Interviewer: The target is a beta-hydroxyacyl-(acyl-carrier-protein) dehydratase, FabA/FabZ, from Desulfocurvibacter africanus, possibly one domain of it. Enzymes of this family remove water during fatty acid synthesis.
Target sequence: MNRMRQEILAARLGEFGPLGEAYVGRFRFGHGFAGFAGHFPGYPLLPAVVQILVGQIVAEDLAQNETGAPLVAAAVEKAKFVREVRPGEEVLAECRRVMLKGCAGFEVRLSVNGEAASSFVLTAPQDAA
The starting design is a minibinder of 82 residues.
Starting sequence: GYDFDFKIPIPKGFLFDSEEVKNLSIEQKPAVITFLSELKELGEITEENLKLAKELIKEVYKKSPEKREFAKEKMKLFGVKL

The predicted pose of the binder on its target:
């Protein structure tokens, strides 16, 4: 995962930061991005695992800058993957703090050209055990 | 695309906990199989996760008619035989 995290950060366009009520990051994954290898030959698509990691990276940055409290995400829920993300497309990742079933978490939405690509909630391990 | 509205564990160091996964509903297991197939394509799958994937695929094939073609595709990917 450290290699993939580094490749995601290398795909970043500009700095993470606030935009309206959200905290955002922008990314563009070129054809040479490792996450397309084997997924799928002749039809490269950004994997769901990578989209979740993008959200984790942005949420970690928000947590670090806001309170210094580390983000410890152990689960994902309410996940939808509704649009393919292809090489060369600019991805906007929006992150905001939420309460889900009384637990703190991060709601993440990825979009391409204003069109929703995925959404999910990252939750800490308080009640997951 | 896929869509789930229930909690799925994020693997710790790309290792799913087998007990936690085995306790998921049959409807939740295809999402875990998908994550495990992505880990395999990325070269990040452990021996434990590979074994877990094979078990889950067989279970989904047997118990979920709606997901039988999905399970067949994953059997091919993971080298599973019935």
């Amino acid at each position: 995962m450290n290699r993939m995290r580094q490749e995601i950060l290398a795909a970043r366009l500009g700095e993470f930061g606030p935009l309206g009520e959200a905290y955002v990051g922008r990314f563009r994954f070129g054809h040479g991005f490792a996450g397309f290898a084997g997924h799928f030959p002749g039809y490269p698509l950004l994997p769901a695992v990578v989209q979740i990691l993008v959200g984790q990276i942005v949420a970690e940055d928000l947590a670090q800058n806001e309170t210094g409290a580390p983000l410890v995400a152990a689960a994902v829920e309410k996940a939808k993957f509704v649009r393919e993300v292809r090489p060369g497309e600019e991805v906007l990742a929006e992150c905001r703090r939420v309460m889900l079933k009384g637990c703190a978490g991060f709601e993440v939405r990825l979009s391409v050209n204003g069109e929703a690509a995925s959404s999910f909630v990252l939750t800490a391990p308080q009640d997951a055990a | 695309g896929y869509d789930f509205d229930f909690k799925i564990p994020i693997p710790k160091g790309f290792l799913f906990d087998s007990e936690e996964v085995k306790n998921l509903s049959i409807e939740q297991k295809p999402a875990v199989i998908t994550f495990l197939s992505e880990l395999k394509e990325l070269g990040e799958i452990t021996e434990e996760n590979l074994k877990l994937a094979k078990e889950l695929i067989k279970e989904v094939y047997k118990k979920s008619p709606e997901k039988r073609e999905f399970a067949k595709e994953k059997m091919k990917l993971f080298g599973v035989k019935l």
Where on the target does it sit?

Designer: On a mostly greasy surface with a few polar spots. One side is the target's strand A74 to E77 and the loop after it, through F81. The other is its helix around A48, V49, I52 and Q56, with the G38–H39 loop and the N-terminal M1 and M4 close by. The binder lays its N-terminal loop, roughly Y2 to I10, along the strand side, pairing backbone to backbone with the target's A74, V76, A79 and F81. Its second helix, with F35 and E38, faces the target's helix. The structures and effects discussed here are a prediction model's expectations, not measurements, and real binding may differ.

Interviewer: The first candidate carries K7H and F35Y. How does it compare with the starting design?

Designer: It is predicted to bind more weakly, so the starting design remains the incumbent. K7, in the N-terminal loop, lies against the target's A75 and E77 and forms a salt bridge with E77. F35, on the second helix, rests on the target's V49 and I52. With both replacements in place, the model can't settle on a reliable position for either new side chain. I infer that histidine, which is often uncharged, is a poorer partner for the acidic E77 than lysine, but F35Y may share the blame.

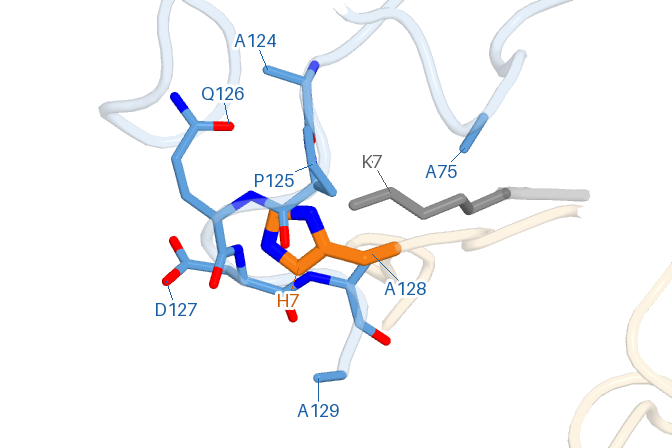
K7H laid onto the earlier design's pose, near the target's A75, A124 and Q126, with the old side chain in gray, the new one in orange and the target's residues in blue. The close-ups each come from a single predicted structure, whose polar contacts are dashed; some don't hold up in repeat predictions, and the text doesn't count them.

Interviewer: Next, from that same starting design, F6L and F14Y together.

Designer: Predicted affinity is higher, and this candidate becomes the incumbent. L6 touches the target as lightly as F6 did, grazing V76 and E77. The loop residue at 14 changes more: F14 sits on the target's V49, while Y14 leans on M4 and L53. Elsewhere, D5 gains a backbone pairing with the target's K78, and K7's side chain now hydrogen-bonds to the backbone of A124 and reaches Q126. E41 loses its packing on G38. Tyrosine stays aromatic while adding a polar hydroxyl, which may suit this mixed spot, though the pair can't be separated.

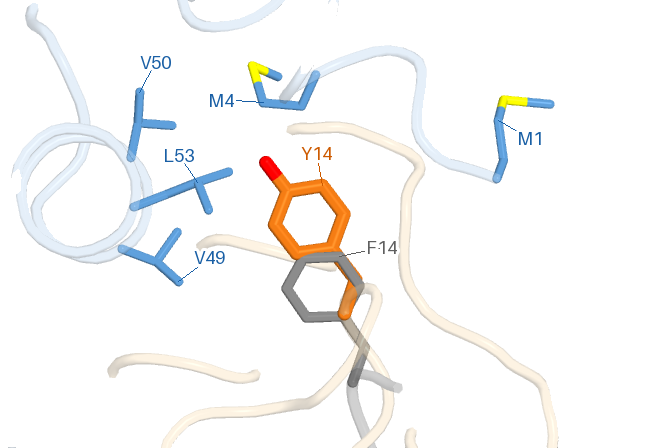
F14Y beside the target's M4, V49 and L53.

Interviewer: The following candidate returns to position 7 with K7L, and adds L42F on the second helix.

Designer: This one is expected to hurt badly, and the incumbent stands. Before the change, K7 packs against the target's A75, E77 and Q126 and hydrogen-bonds to the backbone of A124. L42 nestles against M4, G35 and P47. Neither replacement gets a trustworthy placement. Leucine has no charge to set beside E77 and no side-chain hydrogen bond to offer, which probably matters, but the bulkier phenylalanine at 42 can't be ruled out as a cause.

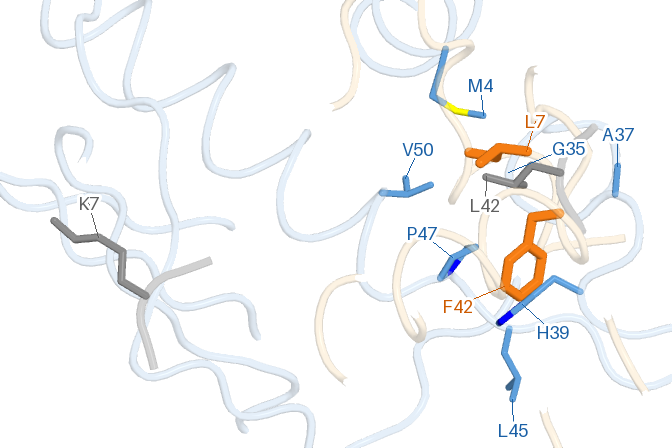
K7L and L42F laid onto the earlier design's pose, with the target's M4, G35 and P47 near position 42.

Interviewer: And I8K with E38I?

Designer: Predicted affinity is far lower, so nothing carries forward. I8 is in the N-terminal loop, where its backbone pairs with the target's V76. E38 is on the second helix. It packs on the target's P47, A48 and V49, and its side chain hydrogen-bonds to the backbone of A48 and V49. The model loses confidence in both positions. Isoleucine's side chain can't form hydrogen bonds, so my inference is that E38's polar contacts are missed, with I8K as a possible contributor.

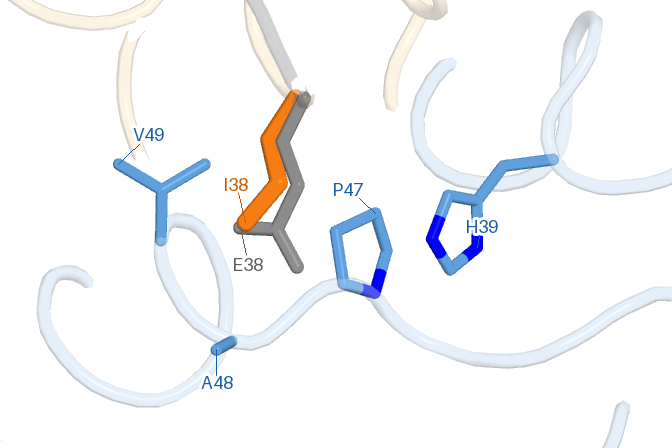
E38I laid onto the earlier design's pose, facing the target's H39, P47, A48 and V49.

Interviewer: Position 38 comes up again as E38F, this time with Y2V.

Designer: The pair is predicted to be strongly deleterious, and the incumbent holds. Y2, near the binder's N-terminus, packs on the target's A48 and F81 and pairs with F81 through the backbone. E38 has the same role as before. Neither V2 nor F38 is placed with any certainty. Phenylalanine is greasy and large but, like isoleucine, can't replace glutamate's hydrogen bonds. Valine also gives up an aromatic ring, so the loss can't be pinned on one replacement.

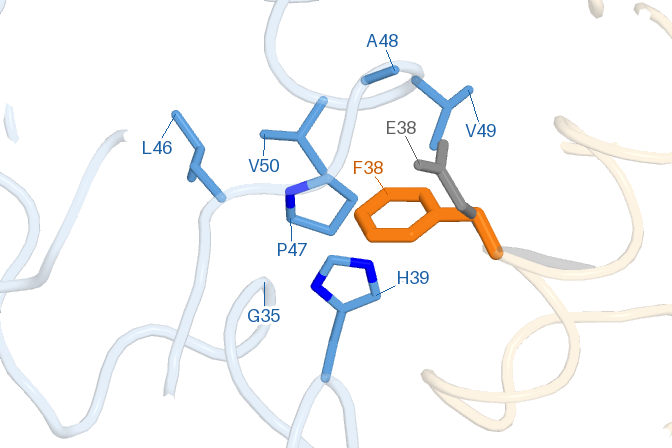
E38F laid onto the earlier design's pose, around the target's P47, A48 and V49.

Interviewer: Now three replacements at once: Y2F, P9D and E41H.

Designer: This candidate is predicted to bind much more tightly and takes over as the incumbent. F2 keeps its backbone pairing with the target's F81 and its packing there, but no longer packs on A48. D9 makes only slight contact with A74, much as P9 did with A74 and A75. On the second helix, E41 merely grazes the target's G38 loop, whereas H41 packs on G38 and hydrogen-bonds to its backbone. I10, P11 and Y14 also gain packing, on A73, A74 and V49 respectively. In exchange, F4 and D5 lose their backbone pairings with K78, and F4 its packing on V76. H41's new hydrogen bond is a plausible source of the gain, but nothing isolates it.

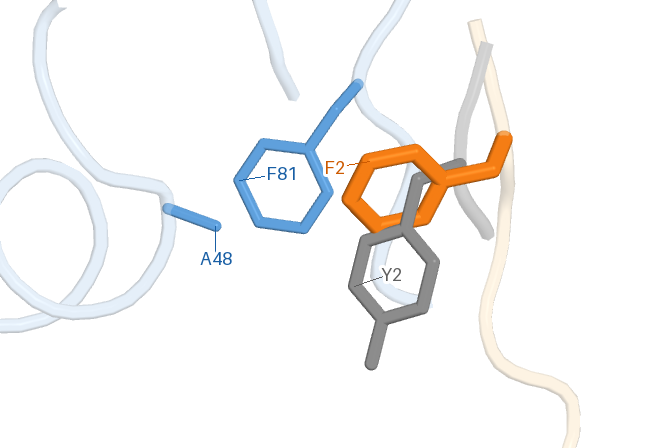
Y2F next to the target's A48 and F81.

Interviewer: With that as the incumbent, what do D9N and I10L do?

Designer: They are expected to hurt, so both are dropped. The contacts explain little. N9 grazes the target's A74 just as D9 does. L10 keeps everything I10 has: packing on Q56, A73, A74, A75 and V76, and the backbone pairing with A74. L42 even gains V49. The one visible cost is that Y14 no longer hydrogen-bonds to the target's Q56, and I wouldn't claim that accounts for the whole result.

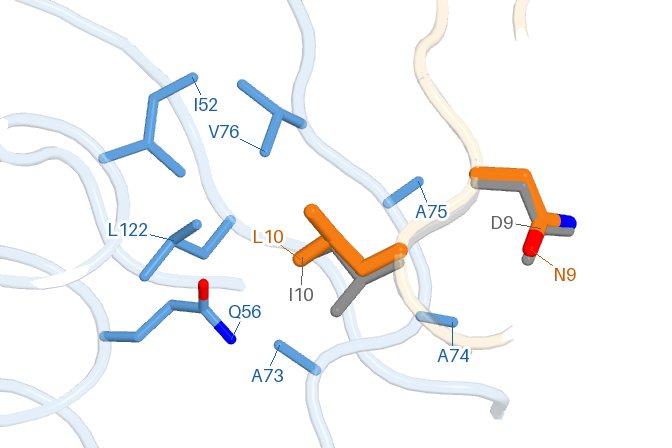
I10L and D9N near the target's Q56, A73, A74, A75 and V76.

Interviewer: Then F2Y, which restores the original residue at position 2, along with E44L.

Designer: Predicted affinity is lower, and the incumbent is unchanged. Y2 holds the same backbone pairing and packing on the target's F81 that F2 has. The visible difference is at 44, in the loop after the second helix. There E44 packs on the target's M1 and its side chain hydrogen-bonds to M1's backbone, while L44 only grazes V49. Leucine can't make that hydrogen bond, which likely contributes, though F2Y may add its own cost.

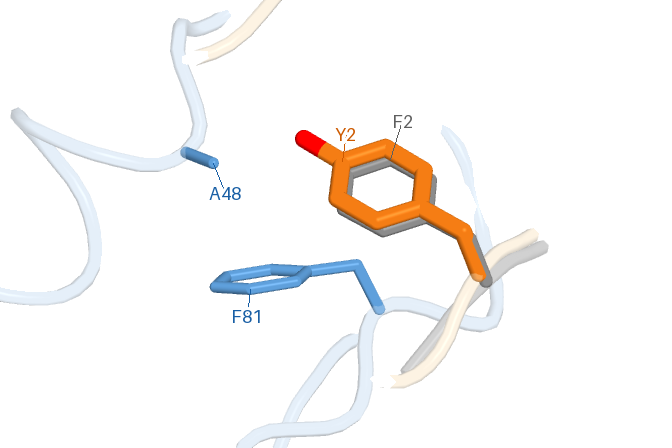
F2Y next to the target's A48 and F81.

Interviewer: The next candidate combines K7N, I10L and P11I.

Designer: Together they are predicted to be highly deleterious. In the incumbent, K7 lies against the target's A75 and E77, I10 packs on Q56 and the stretch from A73 to V76, and P11 packs on A74. None of the three new side chains has a dependable position. Asparagine is shorter than lysine and uncharged, so it probably serves E77 less well, but three simultaneous replacements leave the cause open.

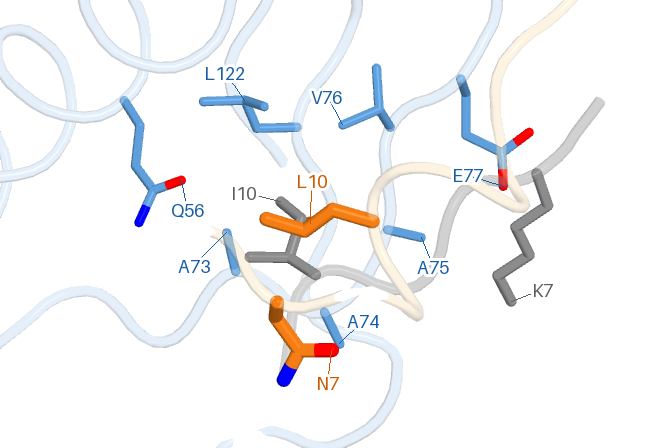
I10L and K7N along the target's A73, A74, A75, V76 and E77.

Interviewer: What about F2I with E38D, which keeps the negative charge at 38?

Designer: It is expected to bind far more weakly, and the incumbent stays. E38 now hydrogen-bonds to the target's H39 as well as to the backbone of A48 and V49, and it packs on H39, P47 and A48. F2 still pairs with and packs on F81. The model is unsure where either replacement goes. Aspartate has glutamate's charge on a shorter side chain, so reach may matter at 38. The loss of an aromatic at 2 is an equally open explanation.

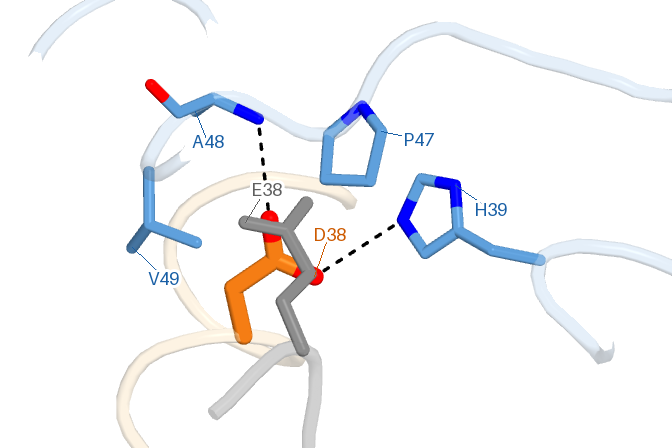
E38D facing the target's H39, P47, A48 and V49.

Interviewer: P11V, L39M and E44D come next.

Designer: This trio is predicted to be deleterious, though not drastically so. V11 still packs on the target's A74, and M39 still packs on V49, as L39 does from the second helix. D44 keeps its packing on M1 but loses the hydrogen bond to M1's backbone. Aspartate's shorter side chain is a reasonable explanation for that lost bond, and the bond is the clearest change among the three.

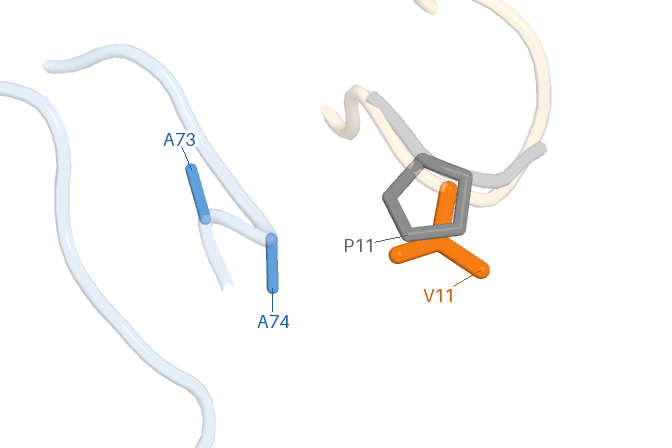
P11V beside the target's A73 and A74.

Interviewer: Now F4L with L15G, both in the N-terminal loop region.

Designer: The pair is expected to help, and the candidate becomes the incumbent. F4 pairs with the target's A79 through the backbone and packs on A79 and F81. L4 keeps the pairing and drops the packing. Position 15 has no steady contact with the target before or after. Y14 gains packing on Q56, H41 on H39 and L42 on G35, while I10 lets go of Q56. These small shifts don't clearly explain the gain. They do suggest that a large aromatic at 4 isn't essential.

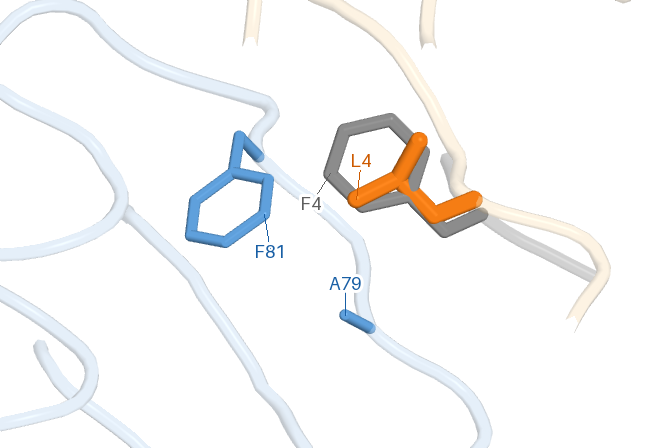
F4L near the target's A79 and F81.

Interviewer: On this new incumbent, Y14I and F35M.

Designer: Predicted affinity drops sharply, so neither is kept. Y14 packs on the target's M1, V49 and Q56 and hydrogen-bonds to Q56. I14 packs on V49 and I52 instead. F35 covers A48, V49 and I52, and M35 keeps only the first two. I10 also loses A73. Isoleucine has no polar group for Q56, which I suspect is costly, with the weaker coverage by M35 a possible second factor.

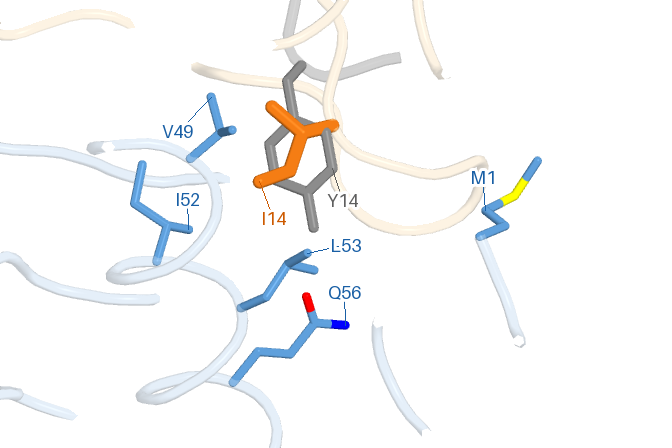
Y14I among the target's M1, V49, I52 and Q56.

Interviewer: I10V and E38R?

Designer: These are predicted to be strongly deleterious. V10 keeps the backbone pairing with the target's A74 but packs only on A74 and A75, no longer on A73 and V76. R38 is left packing on P47 alone, without the hydrogen bonds to H39 and to the backbone of A48 and V49. H41 also loses H39. Arginine reverses the charge at 38, a likely reason those contacts vanish, while the smaller valine may add to the harm.

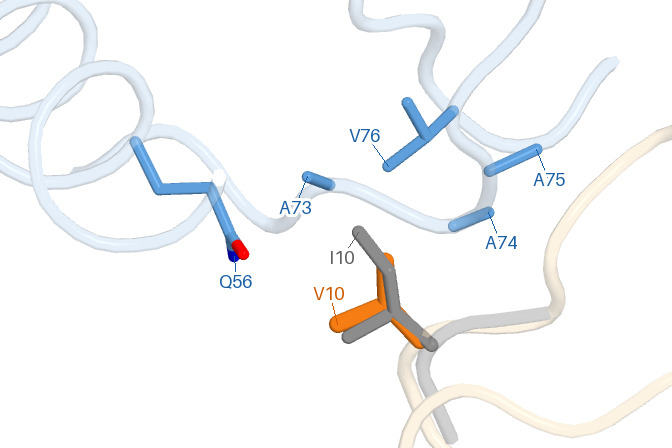
I10V along the target's A73, A74, A75 and V76.

Interviewer: Another triple: K7M, E38Y and E44S.

Designer: The incumbent survives this one too, as the candidate is expected to bind much more weakly. All three positions do polar work in the incumbent: K7 beside the target's E77, E38 bonded to H39 and the backbone of A48 and V49, and E44 bonded to the backbone of M1. None of the replacements is confidently placed. Each removes a charge, which is my best guess at the common problem, but their shares can't be told apart.

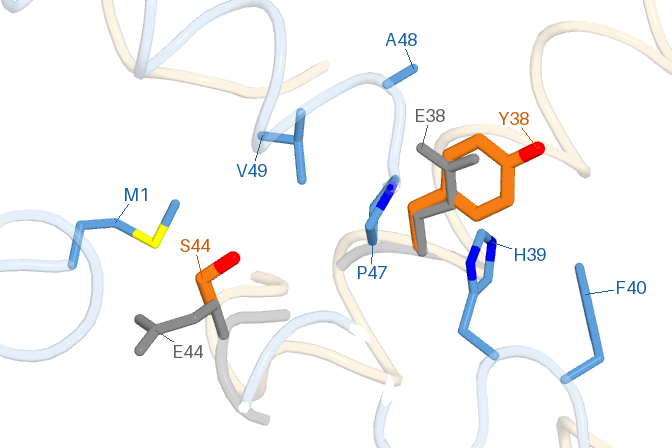
E38Y and E44S laid onto the earlier design's pose, near the target's M1, H39, P47, A48 and V49.

Interviewer: Y14V with E38D?

Designer: Much lower predicted affinity, and no change of incumbent. Y14's contacts with the target's M1, V49 and Q56, and E38's with H39, P47, A48 and V49, give way to positions the model can't vouch for. Valine lacks both the ring and the hydroxyl of tyrosine, and aspartate is shorter than glutamate, so either could be responsible.

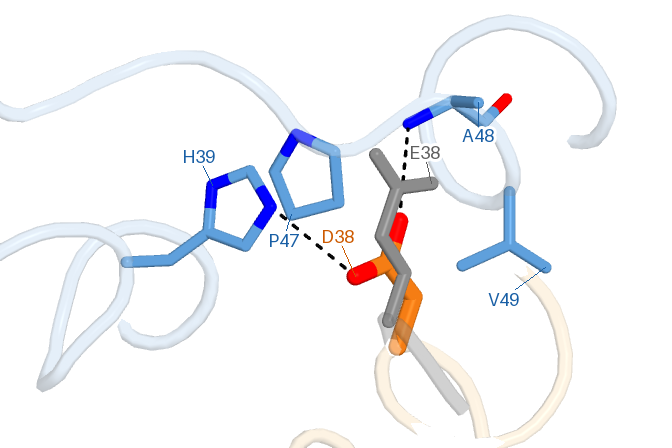
E38D facing the target's H39, P47, A48 and V49.

Interviewer: And Y14F, E38K and E73D?

Designer: This candidate is predicted to bind far more weakly, so the incumbent remains. F14 still packs on the target's M1 and V49 but loses Q56 entirely, including the hydrogen bond. K38 finds new partners, bonding to the backbone of G35 and A37, yet gives up the bonds to H39, A48 and V49. T34 gains F40 and L42 gains M1, while L39 loses V49 and H41 loses both G38 and H39. E73, on the fourth helix, has no steady contact in either form. Lysine's opposite charge probably can't stand in for glutamate here, though F14 may contribute as well.

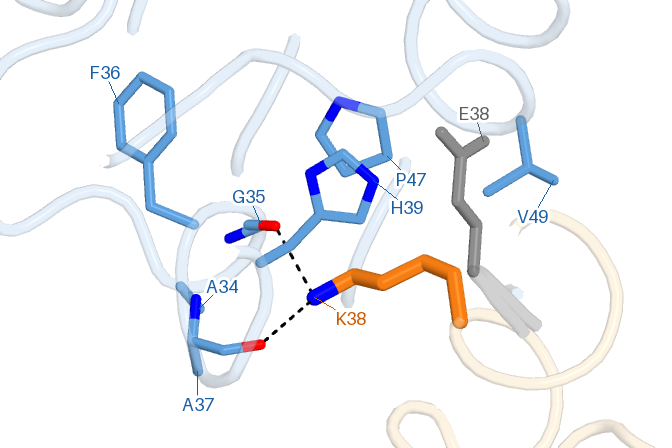
E38K near the target's G35, A37, H39, P47 and V49.

Interviewer: Which design is the best overall?

Designer: The one that combines F6L and F14Y, then Y2F, P9D and E41H, then F4L and L15G. It is predicted to bind much more tightly than the starting design.
Final sequence: GFDLDLKIDIPKGYGFDSEEVKNLSIEQKPAVITFLSELKHLGEITEENLKLAKELIKEVYKKSPEKREFAKEKMKLFGVKL

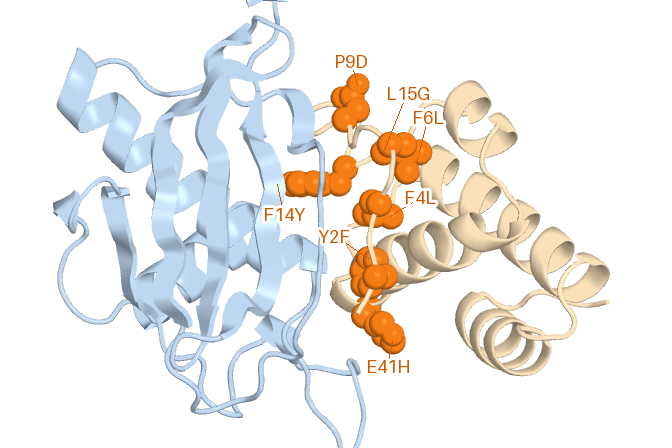
The whole final complex, with the target in pale blue, the binder in pale orange and the side chains that differ from the start as orange spheres.

Interviewer: So what does this target want from a binder?

Designer: The predictions favor a glutamate at 38 above all. Greasy, aromatic, positively charged and even shorter acidic replacements all coincide with large predicted losses, though always in company with other changes. It needs both an acid and enough length to reach H39 and the backbone of A48 and V49.

At 7, they favor a long, positively charged lysine beside the target's E77; histidine, asparagine, leucine and methionine all appear in losing candidates. At 44, glutamate bonds to the backbone of M1, and leucine, aspartate and serine all accompany losses.

Position 14 favors tyrosine, which combines a ring for M1 and V49 with a hydroxyl near Q56. Phenylalanine, isoleucine and valine each coincide with a loss. At 2, an aromatic against F81 looks preferable to valine or isoleucine, with phenylalanine tentatively ahead of tyrosine. Isoleucine at 10 and phenylalanine at 35 suit the greasy surface, and their replacements fare worse, again only in combinations. Histidine at 41 arrives with the largest gain, but shares it with two other changes.

Leucine at 4 and 6 is acceptable, so bulk isn't needed everywhere. What to avoid is swapping the polar anchors at 7, 38 and 44 for greasy side chains, or shortening the acids, even where the surrounding surface looks greasy.